The target was a TfoX N-terminal domain-containing protein.

Target sequence: MTMSPNFREYLVDQLEPFGPVTAKRMFGGGGLFRDGTMFALIADDVLYLKADEQNQADFEDRGMGPFFYEKKDRKEPVKMSYWEVPPNVLEDPGELCQWAVRAWEAARRSGTGKKNKKKAGAAPGGAQ

Starting antibody Fv, numbered sequentially along each chain: VH: QITLKESGPTLVKPTQTLTLTCTFSGFSPDDENVLLSWIRQPPGKALEWLASIWGLDVKFYNPSLKSRLTVTKDTSKNQVVLTMTNMDPVDTATYYCARFDALGFSYWGQGTLVTVSS VL: DIQMTQSPSSLSTSVGDRVTITCRASQDIYDDLAWYQQKPGKAPKLLIYDATNLLSGVASRFSGSGSGTDFTFTISSLQPEDVATYFCQQSGGYSFTFGQGTKLEIK

This is the structural model for those sequences.
């Protein structure tokens, strides 16, 4: 996994309207955080945003797929709930920030452990 | 309030397998964005990262120790478990459970001293 | 893998003195460096993240500077409660590595 310094800087600049974003490198890749909530994954300089049943259709409708973590010792990759951002969304700060808001909300829902019908609404379920 | 607590044997014989448990609270056990780690410190020496588990089953290991380490998470018990095979006296250390977040290793257990001796 | 070289290994100085501790990374880690304080028998306590940012609730006499490969940790005026071992830690590579520590004592 890789997050280059140039890609890190580009993403932070593009996401400026979304709010203060912290990029943290981990295991060669990275995570993007807002208010302590990780809403994005960077691997091989590709941006993936957190998705759940509320926003996953946005990615599927654009032909994007989830990130798969492959272990050397296993045949089956581990599917993660981070989905690749379409290039035209990535290049448009207004669009990217809208997608980032939905990803951040999905990450907050995951952090609370709420899995009932209220998770389908716009109201986030809790704290990071 | 986030808390972490290590438990397991304090004395292990050479060649035995060590199993340590970290019991945590204050966050959802199935949160996919939580990175829990095992870090050890031999007496008077530097900290050494051993293994991490991200979310449910994405695992990372110290390359120099990878063949001896397994980390697993039991969400029903709020536990992360470290197994380390073929223990040797040089593995005598305090073993910590820690949580890495946007800032760093912000939360640590109190640690448990494991002595490897005949 | 990224090596962290920390110096000095120990330091003995007086209350009120300025303390400076350095870490050097074997590769560019941008600002992916943290500083920890560890008192005997206790777990490390995070003081500084992203090389320069002081955690909330940490005394303002602590500071960090640097980026890339060369990093500095400073205590502007040493207090008796600052007696501890201090470590840097990098997260810019494929693993986490720690400096070997600086044991700080008062004369």

All structures and effects on binding were computed rather than measured, and may be mistaken.

The first step put glutamine in place of H:Asp31 and tyrosine in place of H:Trp54 (H: and L: mark the binder's heavy and light chains; target residues have no prefix). The aspartate had touched Gly111, and the tryptophan Met38, Leu41 and Met80. The pair came out behind in the prediction. H:Gln31 held no steady contact, and H:Tyr54 hydrogen-bonded to Tyr82 but lost Leu41, perhaps filling this hydrophobic patch less well. The starting design remained the template, the best so far.

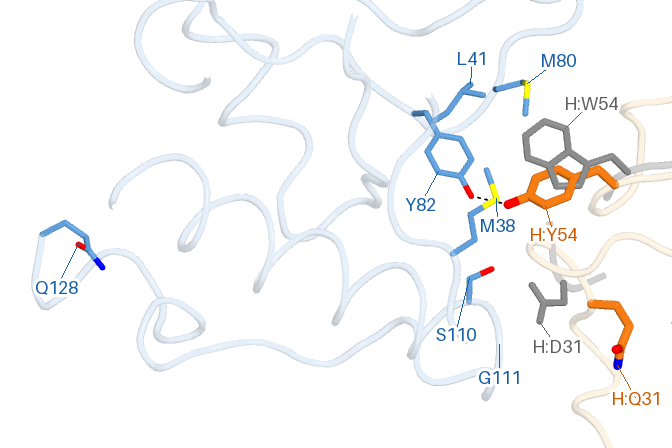
Tyrosine at H:54 and glutamine at H:31 near Met38, Leu41, Tyr82 and Gly111, with old side chains gray, new ones orange and target residues blue. The close-ups each come from a single predicted structure, whose polar contacts are dashed; some don't hold up in repeat predictions, and the text doesn't count them.

Next came asparagine in place of H:Asp31, beside Gly111, and glutamate in place of L:Gly92, whose backbone hydrogen-bonded to Arg25. The predicted effect was negative. L:Glu92 formed a salt bridge with Arg25, but losing the backbone bond and the Gly111 contact may have outweighed it.

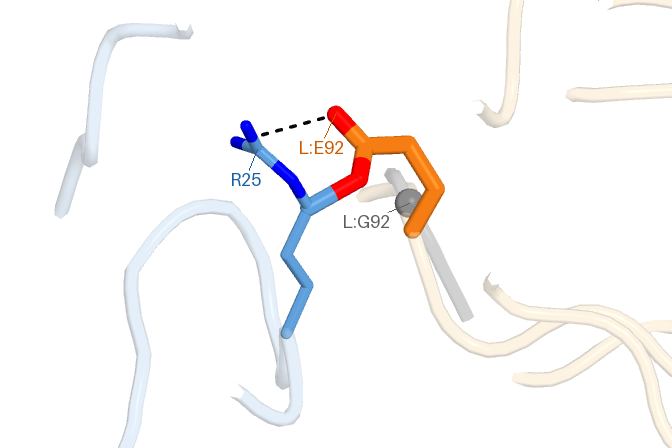
Glutamate at L:92, with Arg25.

Step three put glutamate in place of both H:Asp57, which lay against Val78, and H:Lys59, which bonded through its backbone to Tyr69 and sat near Lys71. This design came out ahead in the prediction and became the template. Both glutamates formed salt bridges with Lys71 while the earlier contacts persisted. Turning charge repulsion into attraction probably helped.

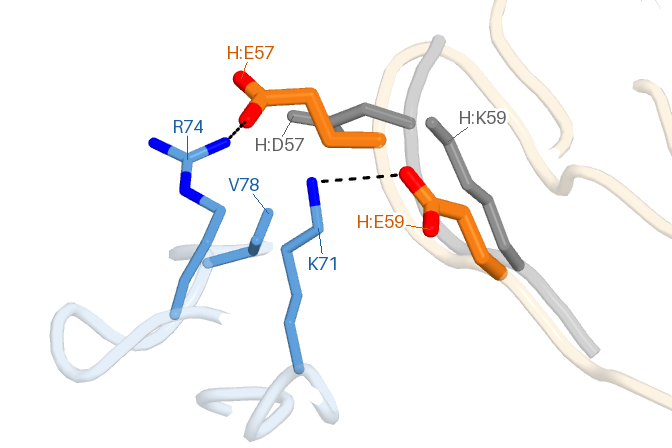
Glutamates at H:57 and H:59, with Lys71, Arg74 and Val78.

Step four tried leucine in place of H:Trp54 on the Met38 patch, lysine in place of H:Glu59 opposite Lys71, and serine in place of L:Tyr94 against Phe27 and Gly28. In the prediction, it fell behind. The smaller leucine and serine only grazed the target, and H:59 lost its salt bridge; any of these losses could have mattered.

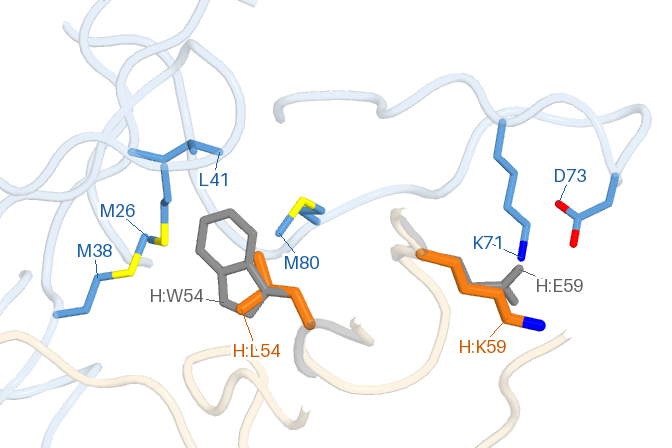
Leucine at H:54 and lysine at H:59, with Met38, Leu41, Lys71 and Met80.

Threonine then went in place of H:Ser28, which skimmed Ser110 through Gly113, and leucine in place of H:Phe60, which contacted Met1, Phe27 and Tyr69. These changes had a negative predicted effect. The threonine stayed peripheral, while the leucine retained only Phe27, suggesting that it could not span the same surface.

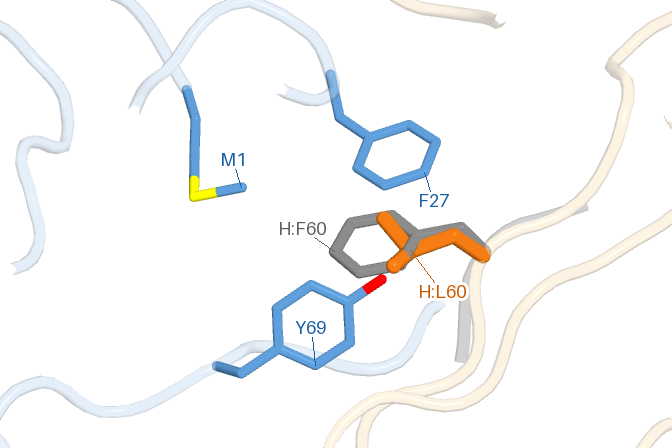
Leucine at H:60, with Met1, Phe27 and Tyr69.

Step six put alanine in place of H:Ser28 and threonine in place of L:Ser91, both marginal contacts, and phenylalanine in place of H:Ala102, which touched Phe33 and made a backbone hydrogen bond to Lys24. The prediction was about level, so the template stayed. H:Phe102 reached Met26 but gave up the Lys24 bond, possibly an even trade.

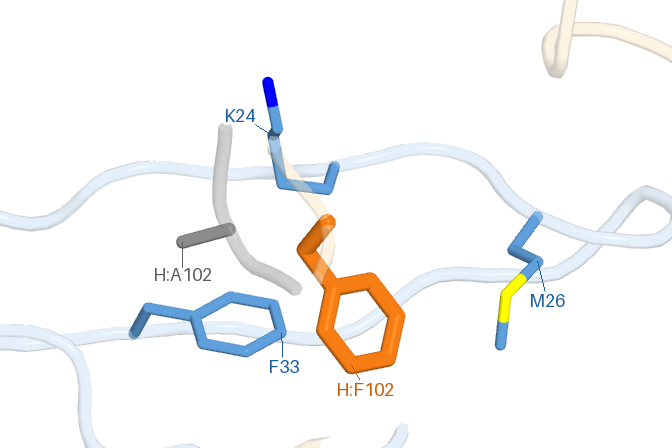
Phenylalanine at H:102, with Lys24, Met26 and Phe33.

Step seven introduced isoleucine in place of H:Asn33, which hydrogen-bonded to Tyr82 and the Met38 backbone, and glutamine in place of H:Glu57, a partner of Lys71 and Val78. The predicted effect was negative. Isoleucine still touched Met38 but made neither hydrogen bond, and H:Gln57 exchanged the Lys71 salt bridge for a backbone bond. Weaker polar pairing was the likely cost.

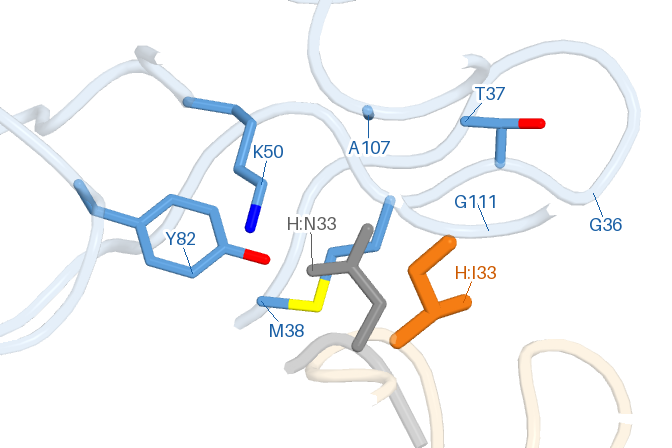
Isoleucine at H:33, with Met38, Lys50 and Tyr82.

Tyrosine in place of the same hydrogen-bonding H:Asn33 followed, with glutamine in place of H:Gly104, which brushed Lys24. The variant came out behind in the prediction. The glutamine added little, and the tyrosine rested on Met38 without either bond, suggesting that this site suited a small amide.

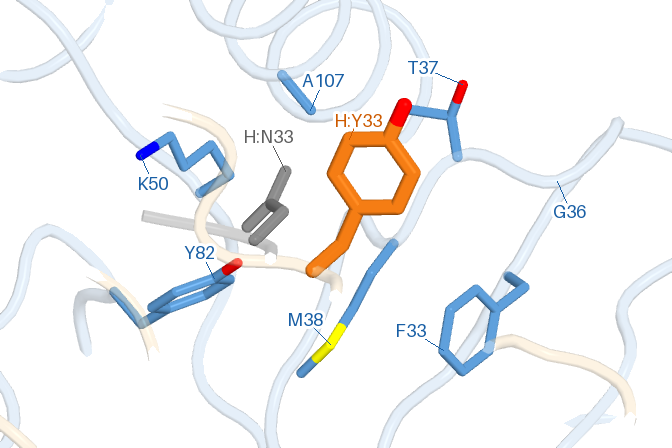
Tyrosine at H:33, with Phe33, Met38 and Tyr82.

Step nine put lysine in place of L:Asp50, which was salt-bridged to Lys24, and isoleucine in place of L:Tyr94, against Phe27 and Gly28. The prediction placed it behind the template. L:Ile94 kept only Phe27. L:Lys50 bonded to the Ala23 backbone, but lost the bridge and brought positive charge near Arg8, probably an unfavorable exchange.

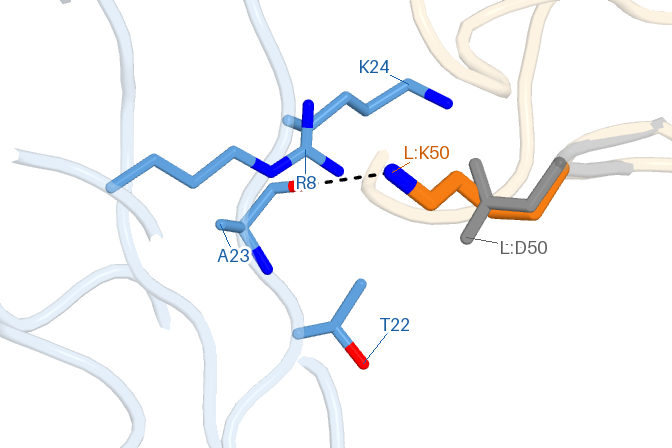
Lysine at L:50, with Arg8, Ala23 and Lys24.

Step ten combined glutamate in place of H:Ala102, beside Lys24 and Phe33, with aspartate in place of L:Tyr30, then touching Pro5. The predicted effect was positive, and both changes entered the template. H:Glu102 preserved the alanine's contacts, while L:Asp30 formed salt bridges with Arg8 and Arg25. Better charge matching was a plausible reason, though neither change was tested alone.

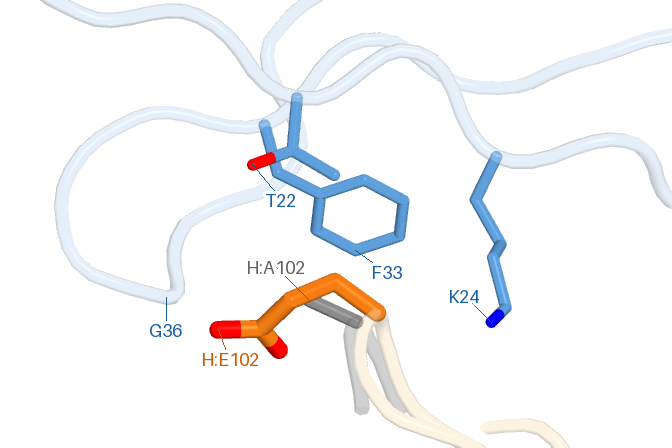
Glutamate at H:102, with Lys24 and Phe33.

Step eleven put isoleucine in place of H:Leu35, on Phe27; alanine in place of H:Val58, on Tyr69 and Met80; and glutamate in place of L:Tyr94, on Phe27 and Gly28. Together they came out ahead in the prediction and were carried forward. H:Ile35 added Met26, H:Ala58 kept both neighbors, and L:Glu94 retained Phe27. Elsewhere, H:Ser52 reached Phe27, and H:Asp31 and H:Glu32 reached Ser110, so the gain may have reflected a closer overall fit.

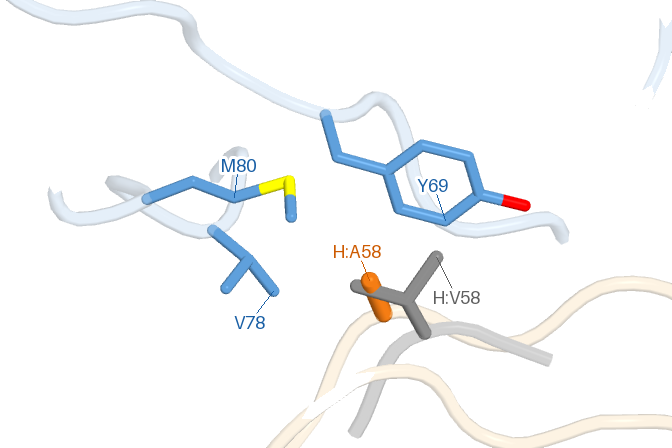
Alanine at H:58, with Tyr69, Val78 and Met80.

Then came leucine in place of H:Ser52, next to Phe27, and tryptophan in place of H:Ala58, next to Tyr69 and Met80. The predicted effect was roughly neutral, and neither was kept. Leucine maintained the Phe27 contact, and tryptophan added Met1, Phe67 and a backbone bond to Tyr69. However, H:Asp31 and H:Glu32 lost Ser110, perhaps offsetting those gains.

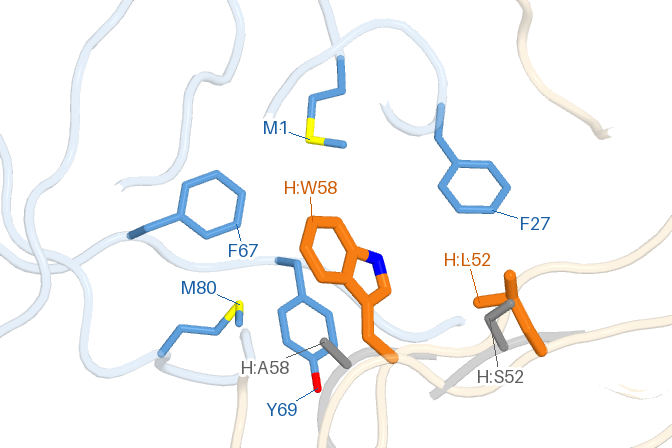
Tryptophan at H:58 and leucine at H:52, with Phe27, Phe67, Tyr69 and Met80.

Step thirteen used threonine in place of H:Asp31, against Ser110 and Gly111; aspartate in place of L:Ser91, which skimmed Lys24 through Met26; and leucine in place of L:Gly93, bonded backbone to backbone with Gly28. It came out far behind in the prediction. L:Asp91 gained a salt bridge to Lys24 and L:Leu93 a backbone bond to Phe27, but H:Thr31 scarcely reached the target, and H:Glu32 and H:Asn33 lost hydrogen bonds. Those losses may have contributed, although the contacts did not fully explain so large a drop.

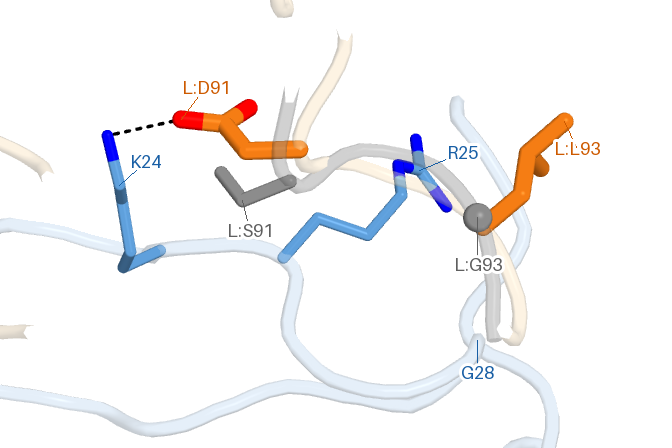
Leucine at L:93 and aspartate at L:91, with Lys24, Arg25 and Gly28.

Step fourteen put aspartate in place of H:Glu57, paired with Lys71, and tyrosine in place of H:Phe60, against Met1, Phe27 and Tyr69. The predicted effect was negative. The aspartate kept Val78 but seemed too short to bridge to Lys71, and the more polar tyrosine lost Met1.

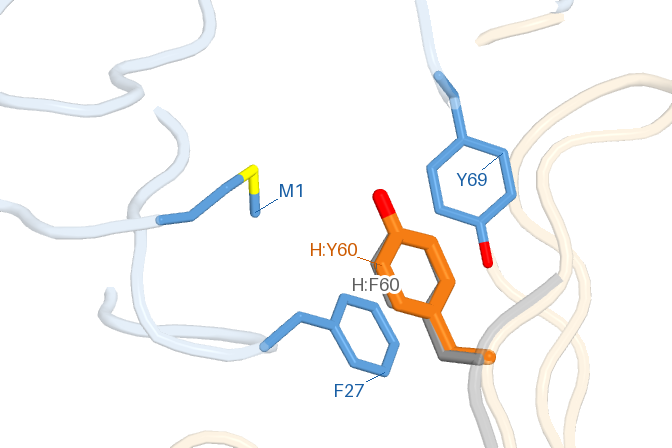
Tyrosine at H:60, with Met1, Phe27 and Tyr69.

The best design was therefore the template from step eleven, far ahead of the start in the prediction. It carried H:Ile35, H:Glu57, H:Ala58, H:Glu59, H:Glu102, L:Asp30 and L:Glu94.

Its sequence: VH: QITLKESGPTLVKPTQTLTLTCTFSGFSPDDENVILSWIRQPPGKALEWLASIWGLEAEFYNPSLKSRLTVTKDTSKNQVVLTMTNMDPVDTATYYCARFDELGFSYWGQGTLVTVSS VL: DIQMTQSPSSLSTSVGDRVTITCRASQDIDDDLAWYQQKPGKAPKLLIYDATNLLSGVASRFSGSGSGTDFTFTISSLQPEDVATYFCQQSGGESFTFGQGTKLEIK

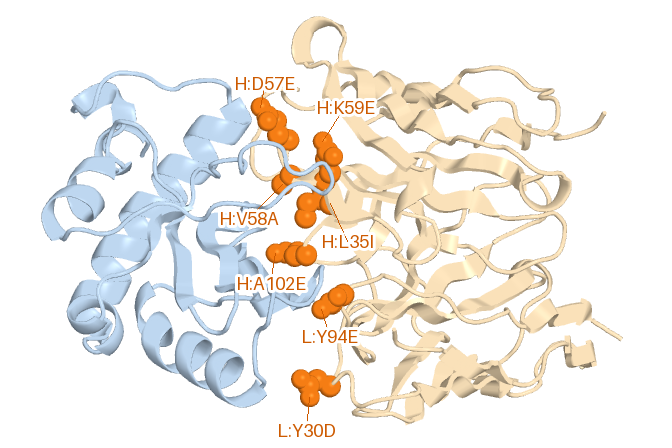
The final complex, with the target pale blue, the binder pale orange and changed side chains as orange spheres.

Overall, the predictions favored acidic side chains facing the target's basic ones: glutamates at H:57 and H:59 for Lys71, aspartates at L:30 through L:32 around Arg8 and Arg25, L:Asp50 for Lys24, and H:Glu32 for Lys50 and Lys115. They also favored hydrophobic cover around Phe27 and Met38 from H:Ile35, H:Trp54 and H:Phe60, alongside the hydrogen bonds of H:Asn33. Position H:58 accepted small or large side chains.

Since changes were always tested in groups, the warnings were tentative. The predictions argued against shrinking H:Trp54, replacing H:Asp31, H:Asn33 or H:Phe60, and placing lysine at H:59 or L:50. Nor did they reward an extra salt bridge at L:91 or L:92 when existing hydrogen bonds were lost.